Q: The target is a DUF2190 family protein from Oscillospiraceae: MAEFVQKGESLNYRNEGSELIRYGEVVVLEERIGVAGIDIPAGSLGTVGVSGVYEMPAETGTAFQMGQTLWWDAENKRLTATKAASGAILAGYAAEAKAAESAAALCKL

The starting antibody Fv, numbered sequentially along each chain, is: VH: QVQLQESGAGLVKPSETLSLTCGVAGGSGGRFSLSWIRQPPGKGLEWIGEIMLNGNAFYNPSLKSRVTISVDTSKSQFSLKLSSVTAADTAVYYCARFDMTISSYLGFAYWGQGTLVTVSS VL: DIQMTQSPSILSASVGDRVTITCRASQSIKKKLAWYQQKPGKAPTLVIYDASKLYSGVPSRFSGTESGTEFTLTISSLQPDDFATYYCQQDANFPLTFGQGTKLEIK

This is the structural model for those sequences.
Amino acid sequence: MAEFVQKGESLNYRNEGSELIRYGEVVVLEERIGVAGIDIPAGSLGTVGVSGVYEMPAETGTAFQMGQTLWWDAENKRLTATKAASGAILAGYAAEAKAAESAAALCKL
Amino acid sequence: QVQLQESGAGLVKPSETLSLTCGVAGGSGGRFSLSWIRQPPGKGLEWIGEIMLNGNAFYNPSLKSRVTISVDTSKSQFSLKLSSVTAADTAVYYCARFDMTISSYLGFAYWGQGTLVTVSS
Amino acid sequence: DIQMTQSPSILSASVGDRVTITCRASQSIKKKLAWYQQKPGKAPTLVIYDASKLYSGVPSRFSGTESGTEFTLTISSLQPDDFATYYCQQDANFPLTFGQGTKLEIK
Repeated sequence: MAEFVQKGESLNYRNEGSELIRYGEVVVLEERIGVAGIDIPAGSLGTVGVSGVYEMPAETGTAFQMGQTLWWDAENKRLTATKAASGAILAGYAAEAKAAESAAALCKL
Repeated sequence: QVQLQESGAGLVKPSETLSLTCGVAGGSGGRFSLSWIRQPPGKGLEWIGEIMLNGNAFYNPSLKSRVTISVDTSKSQFSLKLSSVTAADTAVYYCARFDMTISSYLGFAYWGQGTLVTVSS
Repeated sequence: DIQMTQSPSILSASVGDRVTITCRASQSIKKKLAWYQQKPGKAPTLVIYDASKLYSGVPSRFSGTESGTEFTLTISSLQPDDFATYYCQQDANFPLTFGQGTKLEIK
């Protein structure tokens, strides 16, 4: 049995790291990402958006097609079309086409 | 183009409340936070606190009990109140905007011109 | 609180000199450091963000580098317009903090 709690477009998130998370920063949620909706000081509770279309940094040299699955490259802090062999982090999918030379893309979470 | 302008009384008596406003003109798009930063004459810069457009504010712990920062989005205005002032609060007060891009945090790219507030009997 | 320690406090130099200003953080701040220039009677202006990225409109003679918790602002060939006070600032955690400043003055 399941009960409705909320729409789930944002989640509560406690910053258990030692650094401030700025609003708009991509936050890794184990195998997924969220986007900070406010500044979240170290040790503080804040919110992360987990639904919607976000413009994010993206790899260059590769075009994206609308609907293509996108992954988060945590090392380079950008979207990639390439799923890592291990520890892959799902970002979502391309909300529109991205030209290969573009350094940003629209991602639907 | 973003322009910031501080205003308020330049002279405040000890134990009273310092009150300043920061008006924002020009482009208001994008994501940012607004900070108040002060500089005593001939000395360095001290961050007082920040506020986001949704009203969430964070303060320097050294001032937290005396400071309030607020926003009135209908007037494009940000306010600073610092209570129980002493001569140590004499400084130039700046408002400054911390801006974001998709790939970088730009820091304080936009500053007001500053306003001197003197605390004196 | 993260303390930012600048050195030197005062630096005398001539037009054409290469100068460096150092800022050290009391703990890791990764690349979350900015440099500002301030002239007398004026507000600070942004020079470098993310430790090493040049802000729009800033001359290319300015550069920033980092190694661990030590950050350096370099001006490769001083111009008359560069005589000012320089501040570093971290945005790795609240409270945001500035270095105490380095006054760059003409020899």

A: All structures and binding outcomes here are computed from modelled interfaces, not measured.

Q: VH Ser33 grazes target Arg22. What is the net effect of VH Ser33Asp on binding?

A: No net effect is predicted, so the starting design remains the running best. Asp33 forms a salt bridge with target Arg22 and contacts Tyr23, but repulsion from nearby target Asp39 may cancel the benefit.

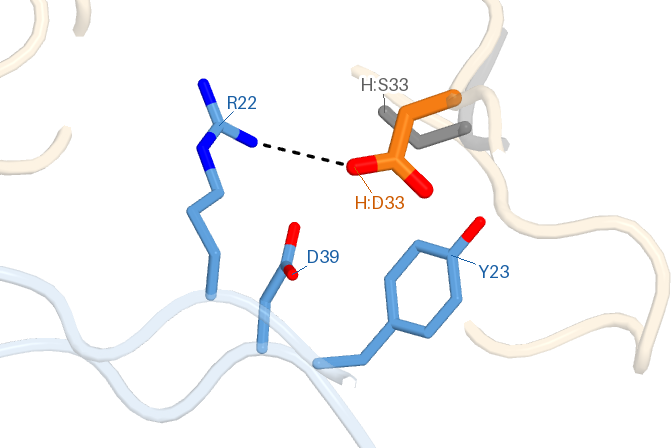
VH Ser33Asp, with the old side chain gray, the new one orange, and target Arg22, Tyr23 and Asp39 blue. Each close-up shows one of several predicted models, with close polar atoms joined by dashes; a bond that most other predictions lack is treated as absent in the text.

Q: VH Met100 lies against target Arg22 and Tyr23. Would VH Met100Phe strengthen binding?

A: No, predicted binding stays about the same, and Met100 is retained. Phe100 contacts only Arg22, while VH Arg31 gains target Gly24, perhaps an even trade.

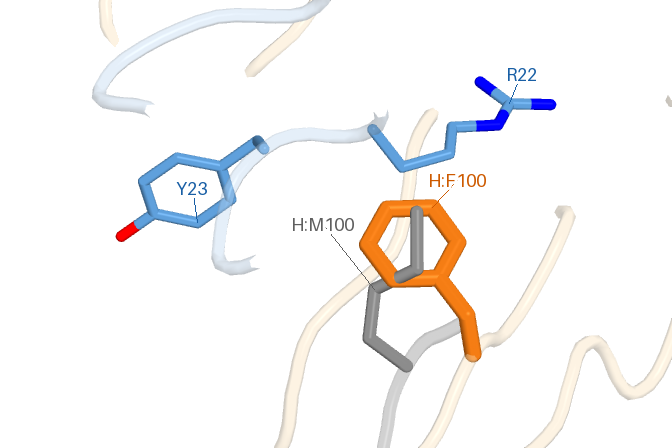
VH Met100Phe beside target Arg22 and Tyr23.

Q: VH Phe98 rests against target Arg22, VH Ile102 meets target Glu55 and Met56, and VL Leu96 brushes Arg22. Would you expect VH Phe98Val, VH Ile102Thr and VL Leu96Gly together to destabilise the complex?

A: Yes, it is predicted to be greatly destabilised, and all three are dropped. No reliable binding arrangement emerges. Losing so much hydrophobic surface may be responsible, but no single substitution can be blamed.

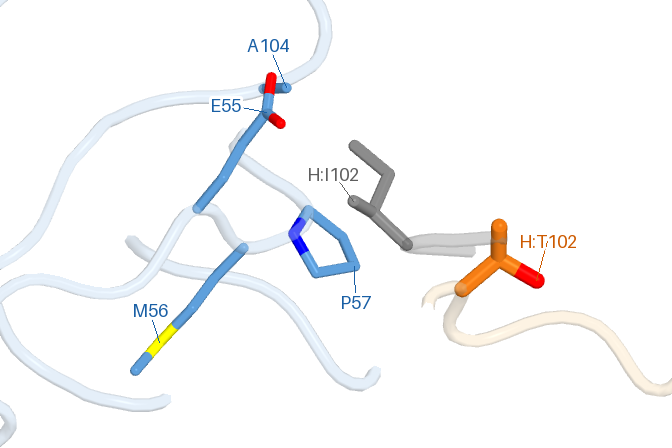
VH Ile102Thr laid onto the earlier pose, with target Glu55, Met56, Pro57 and Ala104.

Q: VH Asn54 just reaches target Ile38. What is the net effect of VH Asn54Met with VH Ile102Leu, next to target Glu55 and Met56?

A: A predicted gain in binding, making this the running best. Leu102 keeps both contacts and adds target Pro57, Met54 only skims target Gly37 and Ile38, and VH Arg31 gains target Gly24. Leucine may fit the nonpolar Met56 and Pro57 patch better, though this step isolates neither substitution.

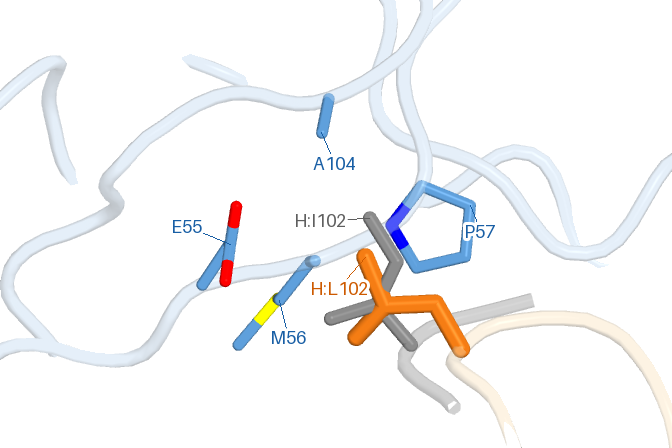
VH Ile102Leu with target Glu55, Met56, Pro57 and Ala104.

Q: VL Ala92 shares a backbone-to-backbone hydrogen bond with target Leu20. If the binder carried VL Ala92Phe, would it bind more strongly?

A: Yes, predicted binding strengthens, and Phe92 is carried forward. The backbone bond persists while the ring settles against target Ser18 and Glu19, probably helping by burying more surface.

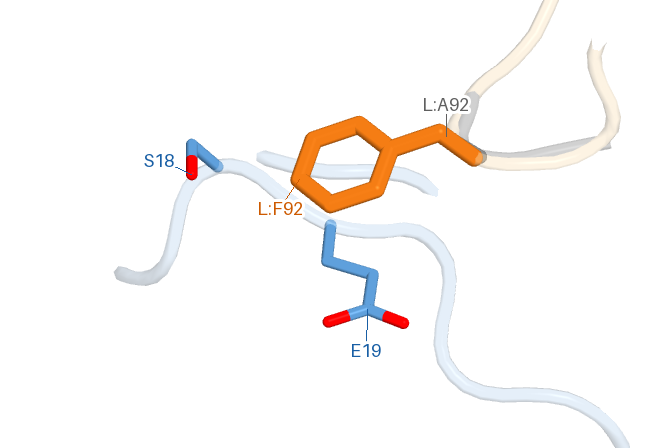
VL Ala92Phe beside target Ser18 and Glu19.

Q: VH Phe32 hydrogen-bonds through its backbone to target Tyr23, while VH Leu106 has no lasting contact. Would VH Phe32Tyr with VH Leu106Ile destabilise the complex?

A: No, modelled stability is about the same, so neither is kept. Neither new residue engages the target consistently, and the contacts don't explain why losing the bond costs so little.

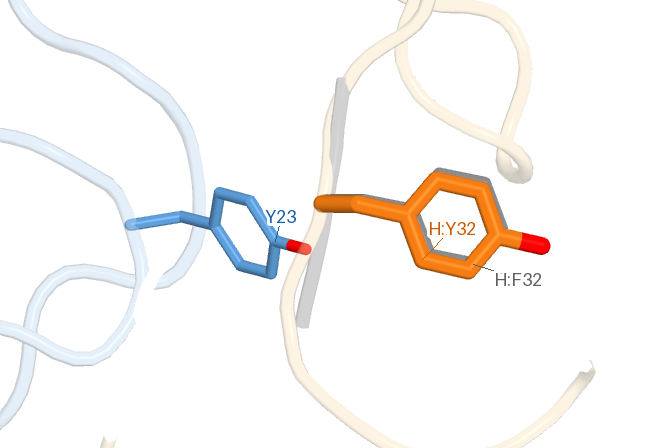
VH Phe32Tyr near target Tyr23.

Q: VH Glu50 forms a salt bridge with target Arg22, close to target Asp39, and VL Phe92 covers target Ser18 and Glu19. What is the net effect of VH Glu50Asn with VL Phe92His?

A: A large predicted loss, and both are discarded. Asn50 loses the bridge and only grazes Asp39. His92 keeps the backbone bond and hydrogen-bonds to Glu19 and the Ser18 backbone, while VL Phe94 gains Asp39. The missing bridge is a plausible cause, but replacing Phe92 may also matter.

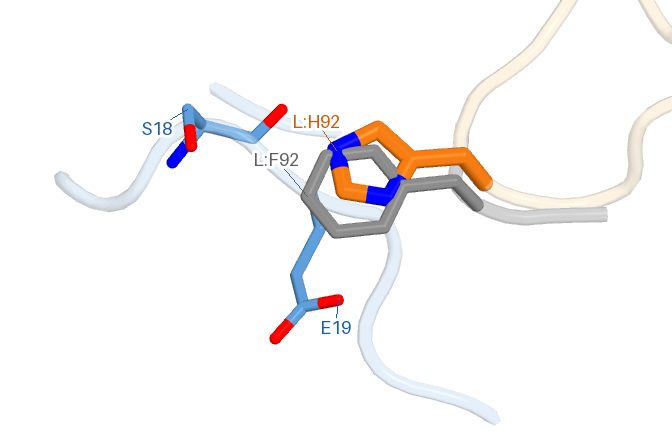
VL Phe92His beside target Ser18 and Glu19.

Q: VH Phe58 sits against target Asp39 and Pro41. Would VH Phe58Lys strengthen binding?

A: No, predicted binding weakens sharply, so Phe58 stays. The variant cannot be placed on the target with confidence. A flat ring against proline probably offers more than a flexible positive charge near aspartate.

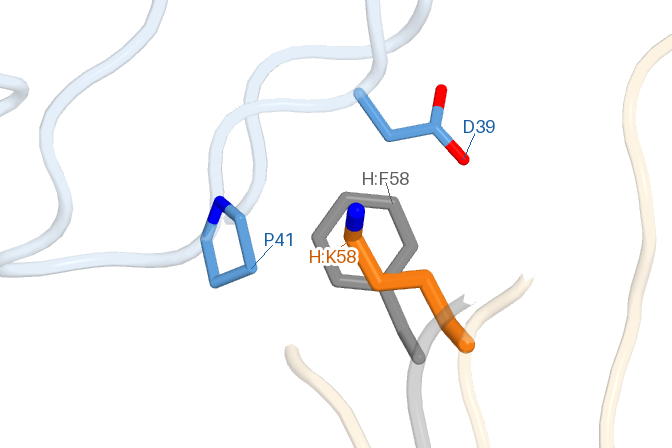
VH Phe58Lys with target Asp39 and Pro41.

Q: VH Met52 contacts target Tyr23, Ile38 and Asp39. Would you expect VH Met52Lys to destabilise the complex?

A: Yes, destabilisation is predicted, and the running best stands. Lys52 keeps Tyr23 and forms a salt bridge with Asp39, while VH Phe58 gains Ile38 and VL Asn93 gains target Leu20. However, the lysine lies near target Arg22, and that repulsion may outweigh the additions.

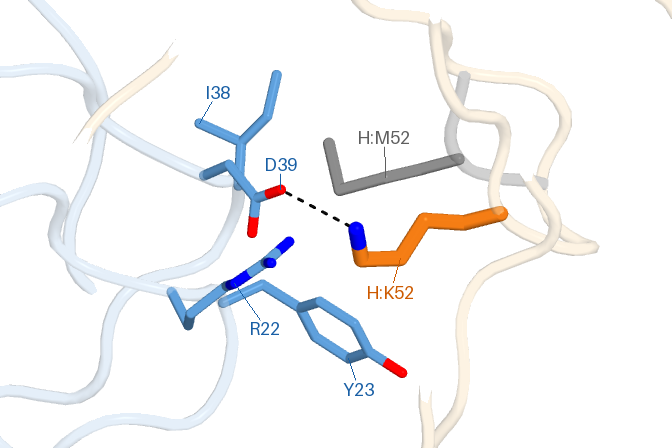
VH Met52Lys among target Arg22, Tyr23, Ile38 and Asp39.

Q: VH Met100 meets target Arg22 and Tyr23, and VL Phe92 meets target Ser18 and Glu19. What do VH Met100Trp and VL Phe92Glu do together?

A: They give a predicted net loss and are set aside. Trp100 keeps both contacts and hydrogen-bonds to the Tyr23 backbone. Glu92 loses Ser18 and puts negative charge beside Glu19, which also loses its packing with VL Lys30. Repulsion is a likely contributor, though tryptophan's bulk could be another.

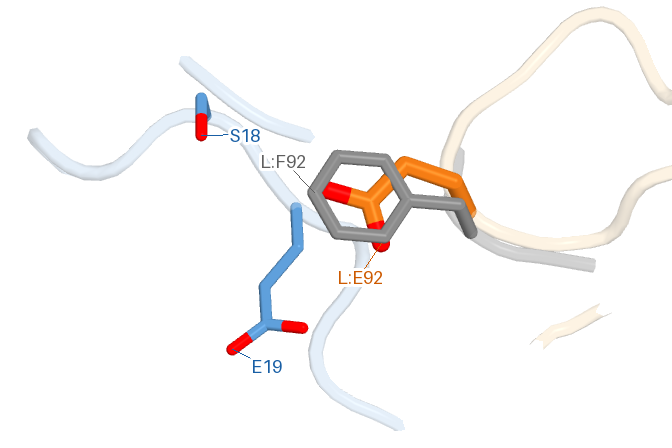
VL Phe92Glu beside target Ser18 and Glu19.

Q: Would binding get stronger with VH Met52Asp and VL Phe92Asn, replacing the methionine on target Tyr23, Ile38 and Asp39 and the ring on target Ser18 and Glu19?

A: No, it is predicted to weaken, so neither is adopted. Asp52 makes no persistent contact, perhaps repelled by Asp39. Asn92 retains Glu19 and the backbone bond but loses Ser18. Reduced packing at either site could explain the result.

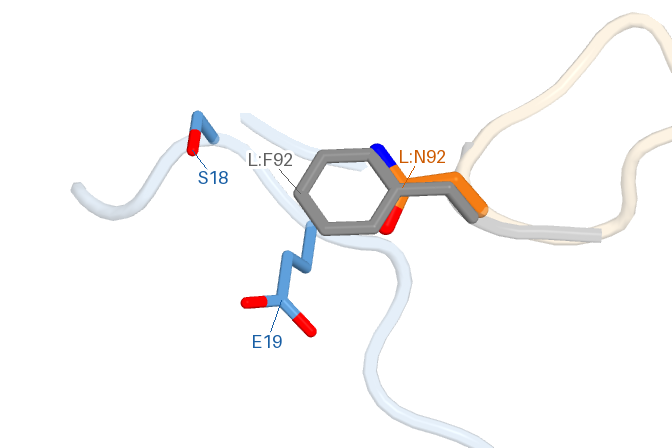
VL Phe92Asn beside target Ser18 and Glu19.

Q: VH Asn56 leans on target Ile38, and VL Asp91 lightly touches target Leu20 and Arg22. Would VH Asn56Ser with VL Asp91Leu destabilise the complex?

A: No, computed stability stays about level, and the running best is unchanged. Ser56 only brushes Ile38, Leu91 has no regular partner, and VL Lys30 loses its packing against target Glu19. These contacts may contribute little.

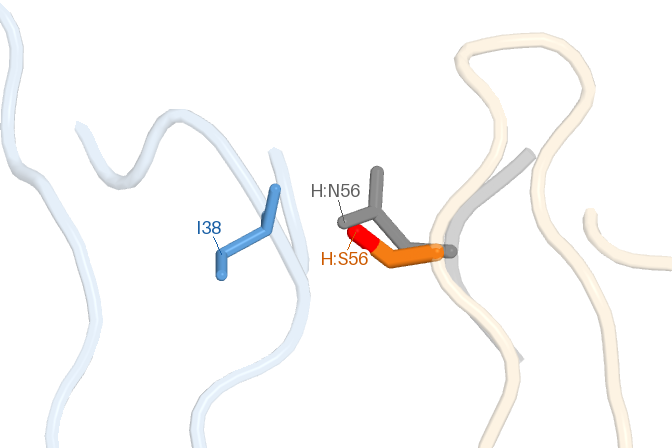
VH Asn56Ser near target Ile38.

Q: VH Ser33 grazes target Arg22, VH Phe98 lies against it, and VH Leu102 spans target Glu55, Met56 and Pro57. What is the net effect of Ser33Asn, Phe98Arg and Leu102Ala, all in VH?

A: A large predicted loss, and none is kept. The modelled placement is too uncertain to read contacts from. Arg98 might repel Arg22, and Ala102 might leave its patch uncovered, but their effects cannot be separated.

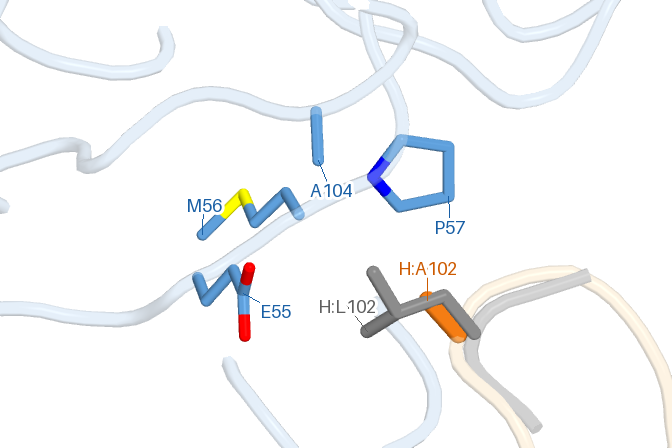
VH Leu102Ala laid onto the earlier pose, with target Glu55, Met56, Pro57 and Ala104.

Q: VH Met52 contacts target Tyr23, Ile38 and Asp39, VH Asn56 contacts Ile38, and VH Ser103 has no consistent partner. Would Met52Asn, Asn56Gln and Ser103Thr in VH strengthen binding?

A: Yes, stronger binding is predicted, and this becomes the running best. Asn52 hydrogen-bonds to Asp39, Gln56 lies against Ile38 and Asp39 and bonds to the latter's backbone, and Thr103 reaches target Pro57. VH Met54 gains Tyr23 and VL Asn93 bonds to the target Leu20 backbone, while VH Arg31 loses target Gly24 and VH Leu102 loses target Glu55. Neutral hydrogen bonding around Asp39 probably helps, though the gain belongs to the three together.

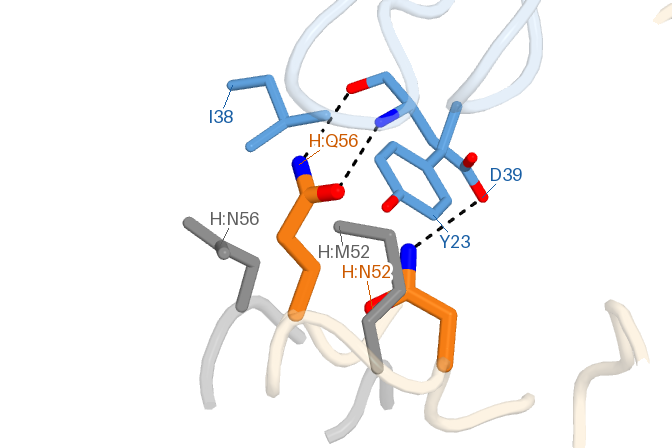
VH Met52Asn and Asn56Gln with target Tyr23, Ile38 and Asp39.

Q: VH Asn52 now hydrogen-bonds to target Asp39. Would you expect VH Asn52Gln to destabilise the complex?

A: Yes, the complex is predicted to be less stable, so Asn52 stays. Gln52 keeps the bond and touches target Tyr23, but VH Met54 loses Tyr23 and VH Gln56 loses its packing against Asp39. The longer side chain may displace its neighbours.

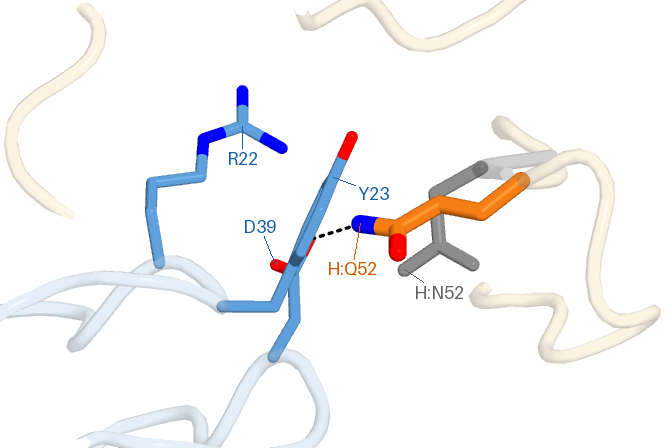
VH Asn52Gln with target Arg22, Tyr23 and Asp39.

Q: What is the net effect of VH Asn52His, at that same contact with target Asp39?

A: A predicted loss, and it is not kept. His52 bonds to and rests against Asp39, but VL Asn93 loses its bond to the target Leu20 backbone. The ring may shift how the antibody sits.

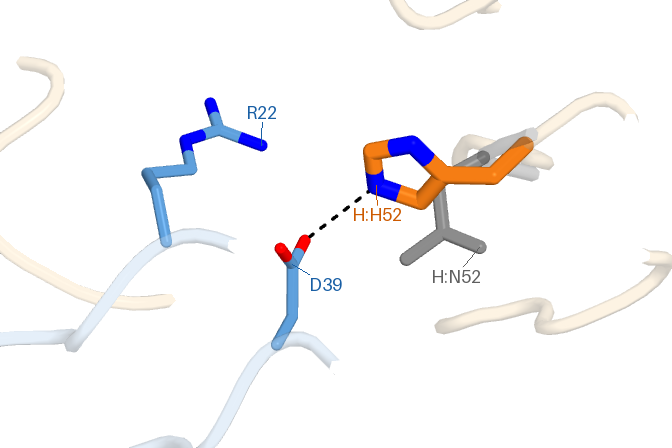
VH Asn52His with target Arg22 and Asp39.

Q: If VH Asn52Tyr replaced that partner of target Asp39, would binding get stronger?

A: No, it is predicted to weaken, and Asn52 remains. Tyr52 hydrogen-bonds to target Arg22 and Asp39 and lies against Tyr23 and Asp39, while VH Leu102 regains target Glu55. Yet VL Asn93 again loses its bond to target Leu20, suggesting that extra local contacts come at the expense of fit elsewhere.

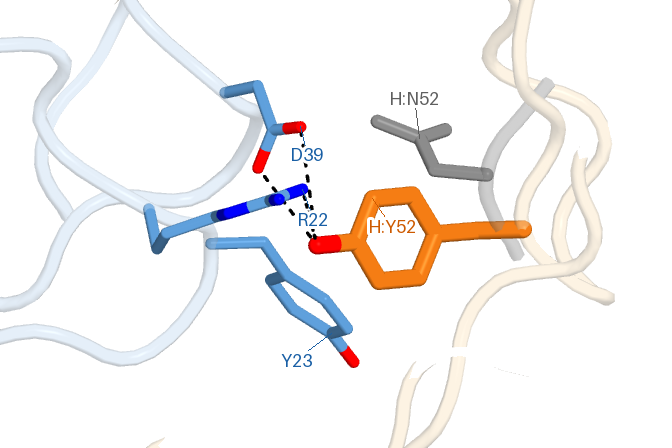
VH Asn52Tyr with target Arg22, Tyr23 and Asp39.

Q: Which design is best overall?

A: The one carrying VH Met52Asn, Asn54Met, Asn56Gln, Ile102Leu and Ser103Thr with VL Ala92Phe. It is predicted to bind far better than the start, with a confidently modelled interface. Its sequence is: VH: QVQLQESGAGLVKPSETLSLTCGVAGGSGGRFSLSWIRQPPGKGLEWIGEINLMGQAFYNPSLKSRVTISVDTSKSQFSLKLSSVTAADTAVYYCARFDMTLTSYLGFAYWGQGTLVTVSS VL: DIQMTQSPSILSASVGDRVTITCRASQSIKKKLAWYQQKPGKAPTLVIYDASKLYSGVPSRFSGTESGTEFTLTISSLQPDDFATYYCQQDFNFPLTFGQGTKLEIK

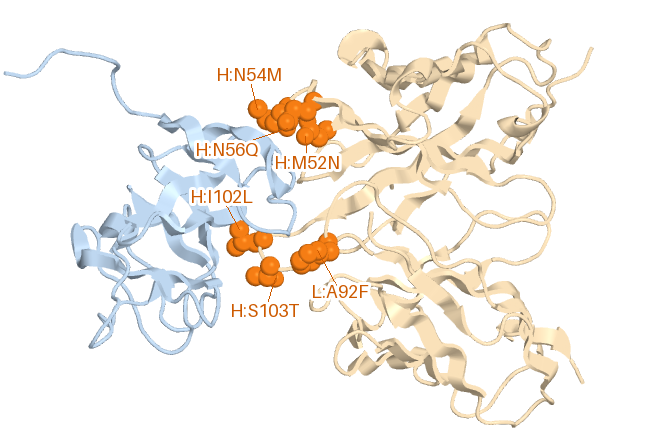
The whole final complex, with the target pale blue, the binder pale orange and side chains that differ from the start as orange spheres.

Q: What does this target want from a binder?

A: The predictions favor surrounding target Arg22 with an acid at VH Glu50 and large nonpolar or aromatic side chains at VH Phe98, Met100 and Tyr105, the last also hydrogen-bonding to target Glu25. Target Glu19 pairs with the positive VL Lys30 and Lys32. The ring of VL Phe92 covers target Ser18 and Glu19, while target Leu20 takes backbone bonds from VL Phe92 and Asn93 and packing from VL Phe94.

Around target Asp39, they favor neutral amides, short at VH Asn52 and longer at VH Gln56, with the VH Phe58 ring against target Pro41. VH Leu102 and Thr103 supply nonpolar surface for the patch formed by target Met56 and Pro57.

They argue against lysine at VH 58, and against charge at VH 52 or enlarging its asparagine. Less certainly, because those substitutions come in groups, they disfavor removing the VH Glu50 salt bridge, replacing VH Phe98, shrinking VH 102 or making VL 92 polar.